A lone tryptophan sits at one edge of this site on bacterial shikimate kinase, beside a glycine-rich hollow flanked by arginines and a lysine. The binder is a 66-residue, three-helix miniprotein. All structures and binding outcomes here are predicted, and none has been measured.

Target: MNLILTGLRGTGKTNIGRLLAAKLQWPFFDTDVLIEREIGEAIPQFVAQQGWEAFRDVEHRVICQVAEQRQAVISTGGGALTYTRNVDVLKPHGVIILLAADPAILARRLERSYTRPPLTAEASLEAEMRALWAQREPLYRRVADVILAVDGETADEAADFESKVTTLVGLLQSFLQQNAKCEARALRFS

Starting binder: MKLTPEQEEAFKKRARLLAKFVKEQAGKPHATEAHEYAHLQLEIIEIEIKEAGGTDFSFVAEEFNQ

The two are predicted to dock like this:
Amino acid sequence: MNLILTGLRGTGKTNIGRLLAAKLQWPFFDTDVLIEREIGEAIPQFVAQQGWEAFRDVEHRVICQVAEQRQAVISTGGGALTYTRNVDVLKPHGVIILLAADPAILARRLERSYTRPPLTAEASLEAEMRALWAQREPLYRRVADVILAVDGETADEAADFESKVTTLVGLLQSFLQQNAKCEARALRFS
Amino acid sequence: MKLTPEQEEAFKKRARLLAKFVKEQAGKPHATEAHEYAHLQLEIIEIEIKEAGGTDFSFVAEEFNQ
């Protein structure tokens, strides 16, 4: 069994995923990192030369490879799980975890660090995030086995991620006890 | 603790690459995907700076926001 994280940017996918993997003593994989290893260059360079369709084909190939793992935490790149072929490969031996929050909260988190004007046709980052969530929410809810709300935050960032991971572990334990995907004992924490 | 000048320059180069990518994709059908990739990479950069003993992330945002 693998644990598969998805969600919009600003949800803390990487931080939560790395902390979860550390608690389980499982390897952590980031699909974008795996893609860059496969192609031997940065994704921006590859896309400039080969295009986005070629990128999505490499992404699917990498997802097929990482889906052969067991006892791994896998963070998926943005949009990866909106493609049915990727879900079909990951879901048979994976628990899909959606990290979700109000798009307005996510926009505020991103804006605190990055004051760049919007780089899309949208009037603001919040408008962009709302439009994206409206597009993706039905797709993500259809495939997710577990949903963690990540709207809350505290001044102590490390304690905040610890609390979210603690909540996520509880949700995963409950899900596994009620479903035949894998044994609840597989989620032993140190 | 402080990053070495070499470490700092490496992070700046990554931030500049991300900014360039986002600018190149602006107004195109995949602008959202480029933005998602860039912001995820910036999160990773901040984690890497923290793990290297850095306490100041502002230079990354400055490079990206140029």

Initially, binder helix 2 runs across the site, helix 1 lies against target Trp52, and helix 3 meets the target's Tyr114 loop. Each step makes substitutions in the reference, the best binder so far.

With His30→Asn and His35→Ala in place, predicted binding is about the same as for the reference, so neither is kept. Loop residue 30 still rests on target Trp52. In helix 2, Ala35 gives up hydrogen bonds to target Arg9 and Glu128 and touches Leu119 instead, suggesting those bonds are dispensable here.

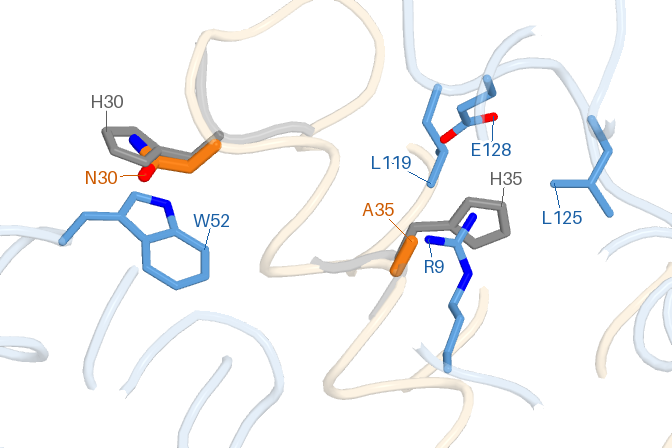
His35→Ala and His30→Asn near target Arg9, Trp52 and Glu128, with old side chains gray, new ones orange and target residues blue. The close-ups each come from a single predicted structure, whose polar contacts are dashed; a bond that most other predictions lack is treated as absent in the text.

Gln25→Arg with Glu36→Asn is computed to be strongly unfavorable, and no reliable pose emerges. In the reference, Gln25 of helix 1 hydrogen-bonds to target Trp52, while Glu36 of helix 2 lies against target Arg9 and Gly78 and forms a salt bridge with Arg136. Neutral asparagine cannot supply that charge, though either substitution could be responsible.

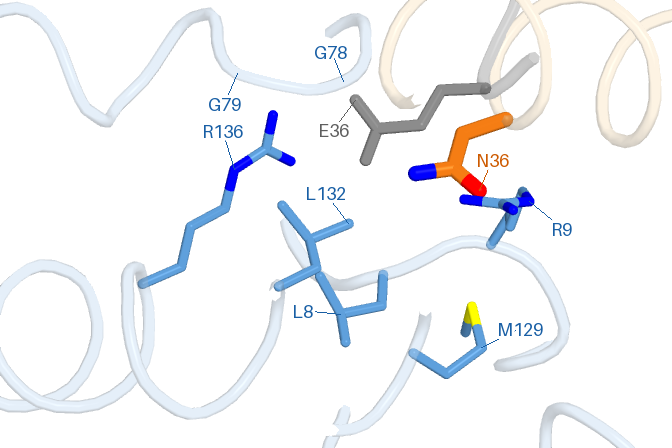
Glu36→Asn laid onto the earlier pose, near target Arg9, Gly78 and Arg136.

Grafting Phe21→Trp and Glu33→Ser onto the reference loosens its predicted grip. Both original side chains lean on target Trp52, with Phe21 also covering Pro44 and Val47, and Glu33 pairing with Arg56. The binder adopts another pose, with both replacements near target Thr115. Perhaps the larger ring fits poorly, or serine is too short to hold the patch.

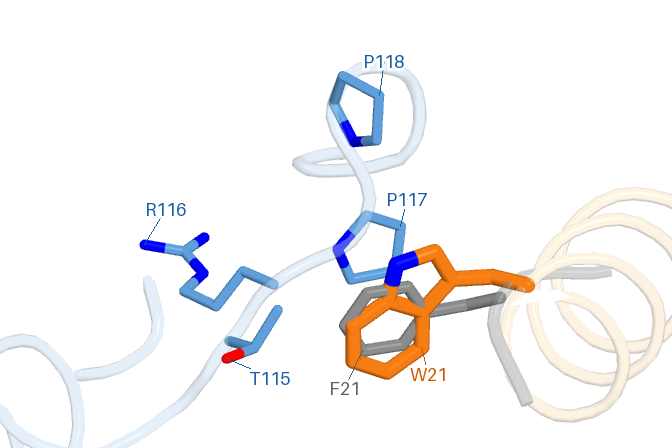
Phe21→Trp, with the old binder laid onto the new pose, near target Thr115, Arg116 and Pro117.

With Gln25→Ile and Leu42→Met, modelled binding is essentially unchanged, and the reference stays. Ile25 retains contact with target Trp52 without the hydrogen bond, and Met42 in helix 2 sits on target Tyr114 as leucine did. Nonpolar contact seems sufficient at both.

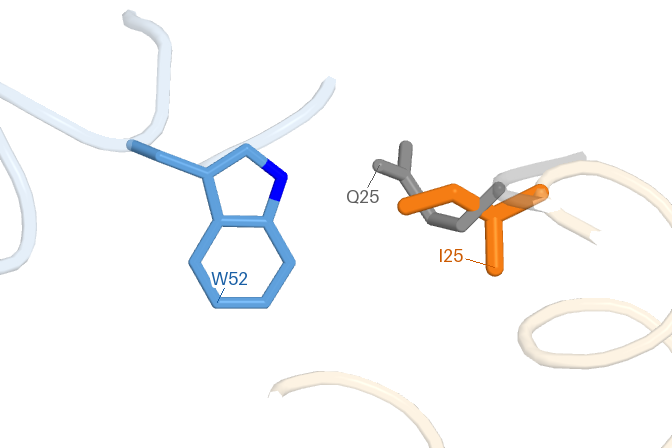
Gln25→Ile beside target Trp52.

Gln25→Asn plus Glu36→Tyr is predicted to be very unfavorable, leaving no dependable pose. Tyrosine puts a bulky, neutral ring where an acid met target Arg136. Since position 25 tolerated isoleucine, I suspect the loss of binder Glu36 both here and earlier, but it is never changed alone.

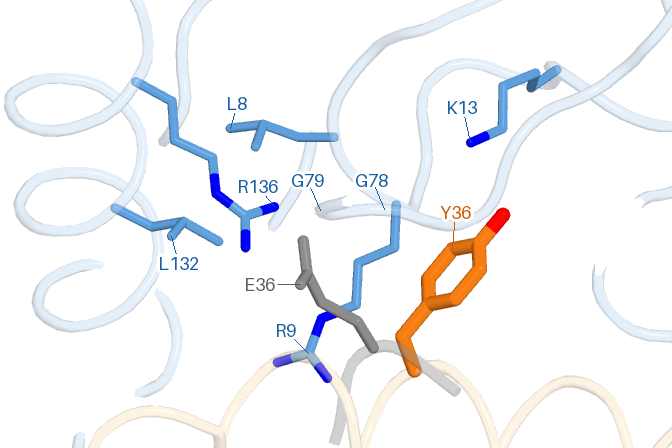
Glu36→Tyr near target Arg9, Gly78 and Arg136.

Introducing Gly27→Asn and Leu42→His improves the predicted grip, and this becomes the reference. Loop residue Asn27 only grazes target Leu119 and Thr120, and His42 stays on Tyr114. Elsewhere, binder His35 reaches target Arg116, His39 bonds to the Gly10 backbone and Glu43 meets Thr14, while binder Glu46 loses its bond to Tyr114. The benefit may come from this resettling of helix 2.

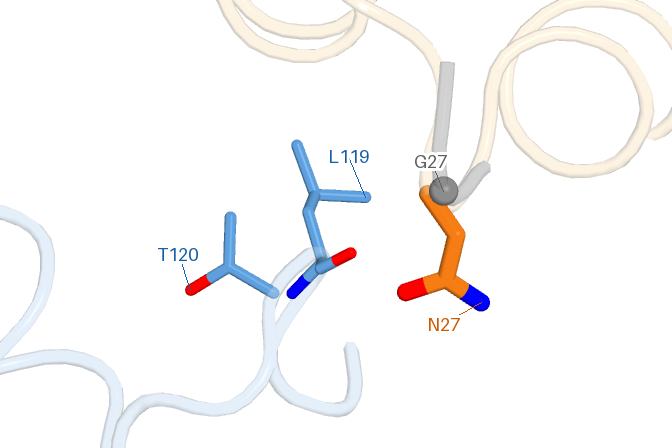
Gly27→Asn near target Leu119 and Thr120.

With His35→Arg and Ile47→Leu, predicted binding is weaker than for the reference. Arg35 gains a salt bridge to target Glu128 but brings positive charge close to Arg9, where histidine had nestled. Leu47, farther along helix 2, keeps the contact with target Arg18. Repulsion may outweigh the new bridge.

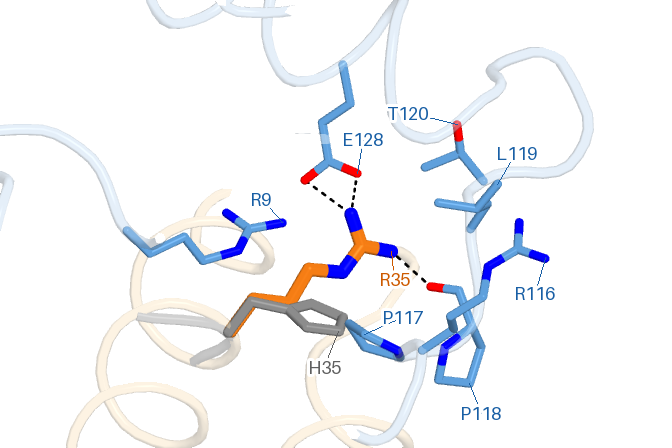
His35→Arg among target Arg9, Arg116 and Glu128.

Ala19→Gly with Ala26→Gly is strongly unfavorable in the model, which finds no convincing pose. Ala19 in helix 1 has no lasting target contact, and Ala26 in the loop merely brushes target Leu119. Contacts explain little, but glycine's flexibility could destabilize the binder's fold.

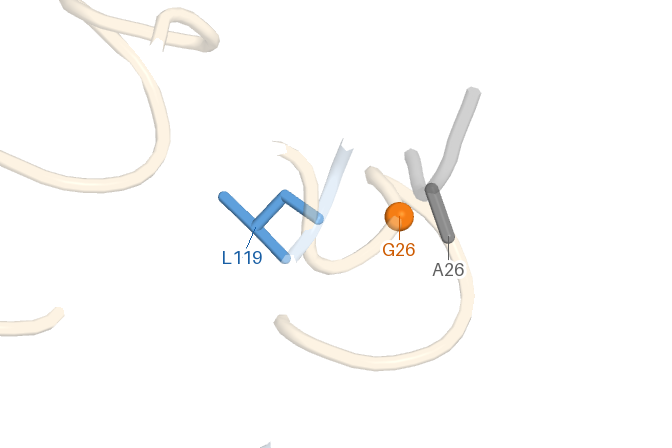
Ala26→Gly laid onto the earlier pose, near target Leu119.

Grafting on His35→Ala and Glu43→Asp greatly loosens the predicted grip. Ala35 loses the histidine's contacts with target Arg9, Arg116 and Leu119. Residue 43 leaves its hydrogen bond with target Thr14 and, in a different pose, pairs with Arg56 and Arg136. Ala35 was tolerated in the starting binder, which casts suspicion on the shorter acid.

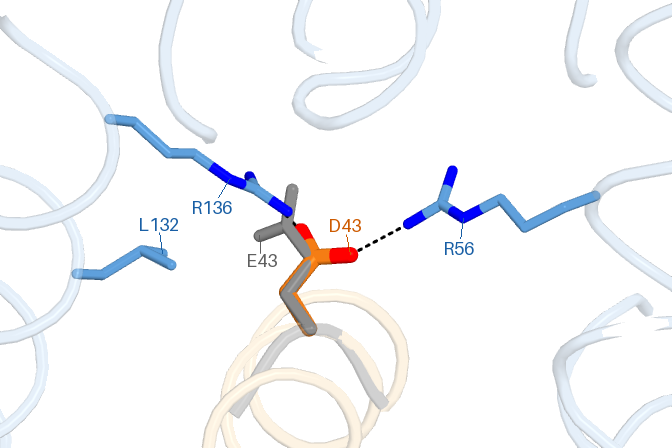
Glu43→Asp, with the old binder laid onto the new pose, near target Arg56, Leu132 and Arg136.

With Leu40→Gly and Val60→Leu, computed binding roughly matches the reference, and neither is kept. Leu40 in helix 2 had pressed against target Asp30 and Asp32, poor partners for a greasy side chain, which may be why it is little missed. Gly40 just brushes target Thr14, and Leu60 in helix 3 begins to graze Tyr114.

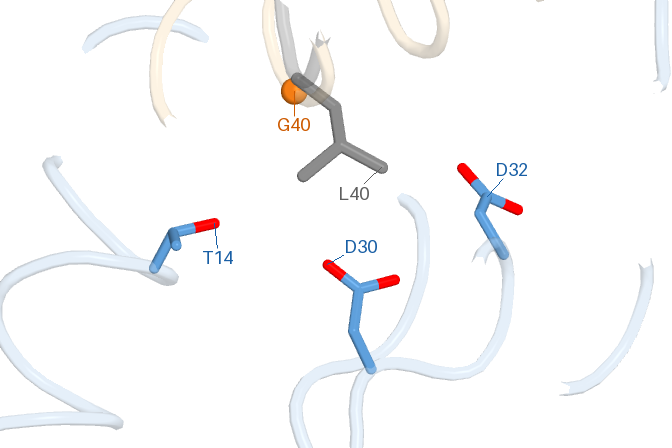
Leu40→Gly near target Thr14, Asp30 and Asp32.

Ala31→Lys with Glu33→Pro is predicted to be highly unfavorable, with no trustworthy pose. Ala31 had touched target Leu119, and Glu33 had engaged Trp52 and Arg56. Proline removes the acid and may distort helix 2, while lysine adds bulk and charge at a nonpolar contact.

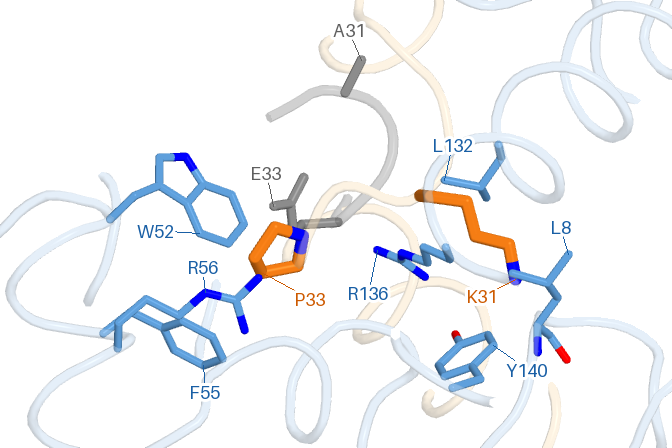
Glu33→Pro and Ala31→Lys laid onto the earlier pose, near target Trp52, Arg56 and Leu132.

Adding Glu43→Asp and Asn65→Asp sharply loosens the modelled grip. Residue 43 loses target Thr14, residue 65 in helix 3 loses its hydrogen bond to the Thr115 backbone, and neither finds a stable new partner. Both Asp43 variants fare badly, which suggests glutamate's reach matters, although Asp65 may contribute.

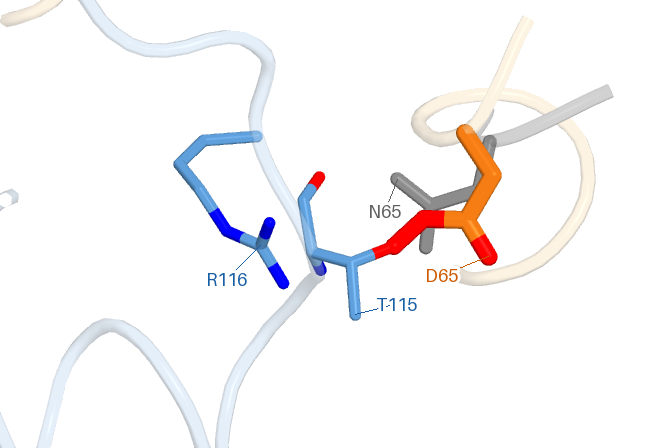
Asn65→Asp near target Thr115 and Arg116.

With Lys23→Tyr and Leu40→Glu, predicted binding is stronger, and both carry forward. Position 23 in helix 1, previously without a steady partner, now lies on target Leu119. Glu40 forms a salt bridge with target Lys13, rests against Arg9 and hydrogen-bonds to the Gly78 backbone. An acid plausibly suits this polar hollow better than leucine, despite target Asp32 nearby.

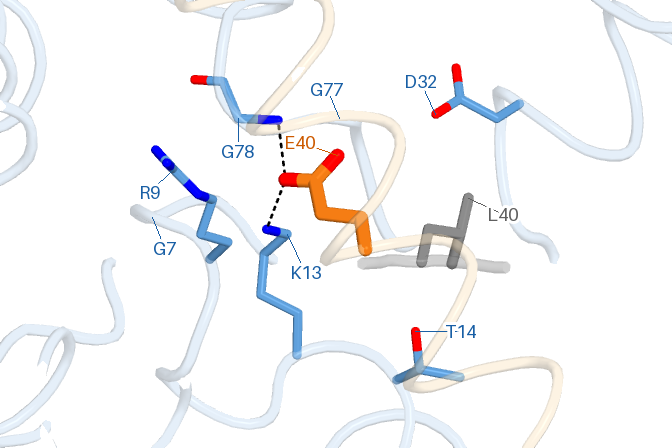
Leu40→Glu among target Arg9, Lys13, Asp32 and Gly78.

Glu40→Ala with Ala61→Ser is computed to be unfavorable. Ala40 loses the glutamate's whole network, and Ser61 in helix 3 only skims target Ser113, whereas alanine sat against Ser113 and Tyr114. This supports a role for Glu40 without isolating it.

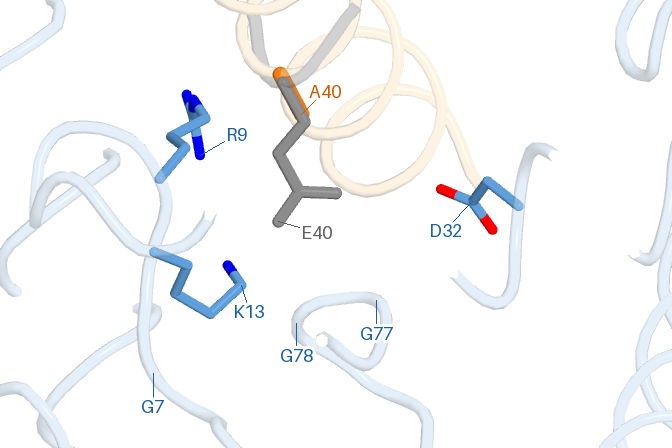
Glu40→Ala near target Arg9, Lys13 and Gly78.

Grafting Leu17→Asn and Lys50→Ile onto the reference greatly weakens its predicted hold. Leu17 in helix 1 had covered target Pro44, and Lys50 in helix 2 had paired with target Glu157. Neither replacement keeps a contact, and either loss could account for the drop.

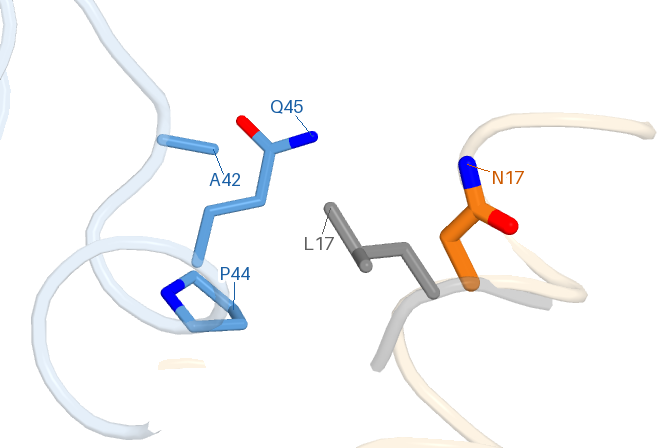
Leu17→Asn near target Ala42, Pro44 and Gln45.

With His42→Leu and Val60→Ile, predicted binding is stronger, and both are kept. The restored Leu42 lies on target Tyr114 as histidine did, and Ile60 lightly touches that ring where valine made no steady contact. Better nonpolar packing is plausible, but the contacts change too little to establish it.

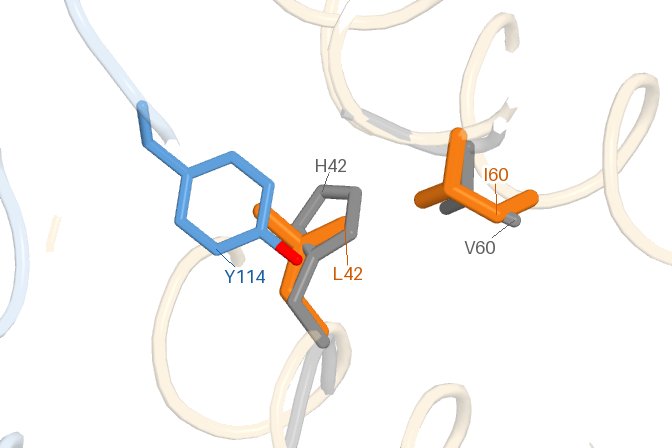
His42→Leu and Val60→Ile beside target Tyr114.

That design is the best overall. It carries Lys23→Tyr, Gly27→Asn, Leu40→Glu and Val60→Ile, has a confidently modelled interface, and is predicted to bind far better than the starting binder.

Final binder: MKLTPEQEEAFKKRARLLAKFVYEQANKPHATEAHEYAHEQLEIIEIEIKEAGGTDFSFIAEEFNQ

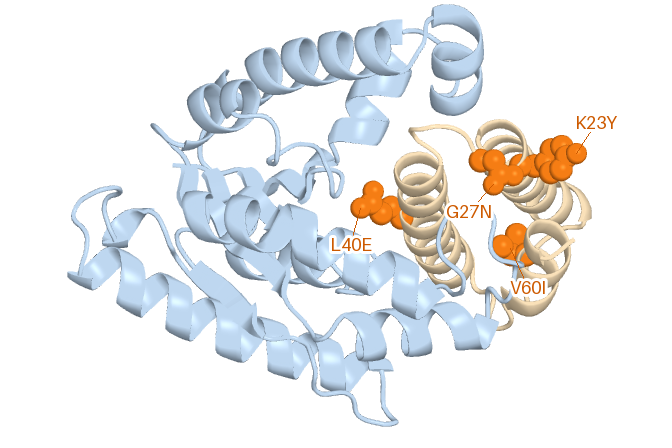
The final complex, with the target pale blue, the binder pale orange and side chains that differ from the start as orange spheres.

The predictions favor glutamates along binder helix 2: Glu36 at target Arg136, Glu40 at Lys13 and the Gly78 backbone, and Glu43 reaching Thr14 and Asn15. Farther along, binder Lys50 and Glu51 complement target Glu157 and Arg18.

On the flanks, they favor mostly nonpolar cover. Binder Leu17 and Phe21 lie over target Pro44, with Phe21 and Glu33 against Trp52. Binder Leu42, Ala61 and Phe64 meet target Tyr114, and Asn65 hydrogen-bonds to that loop. Positions 30 and 42 tolerate some variety.

Since substitutions came in pairs, the cautions are inferences. Avoid shortening or neutralizing the central acids, placing positive charge beside target Arg9, or stripping the contacts with Pro44 and Glu157. Also avoid proline early in helix 2 and extra glycines in and just after helix 1.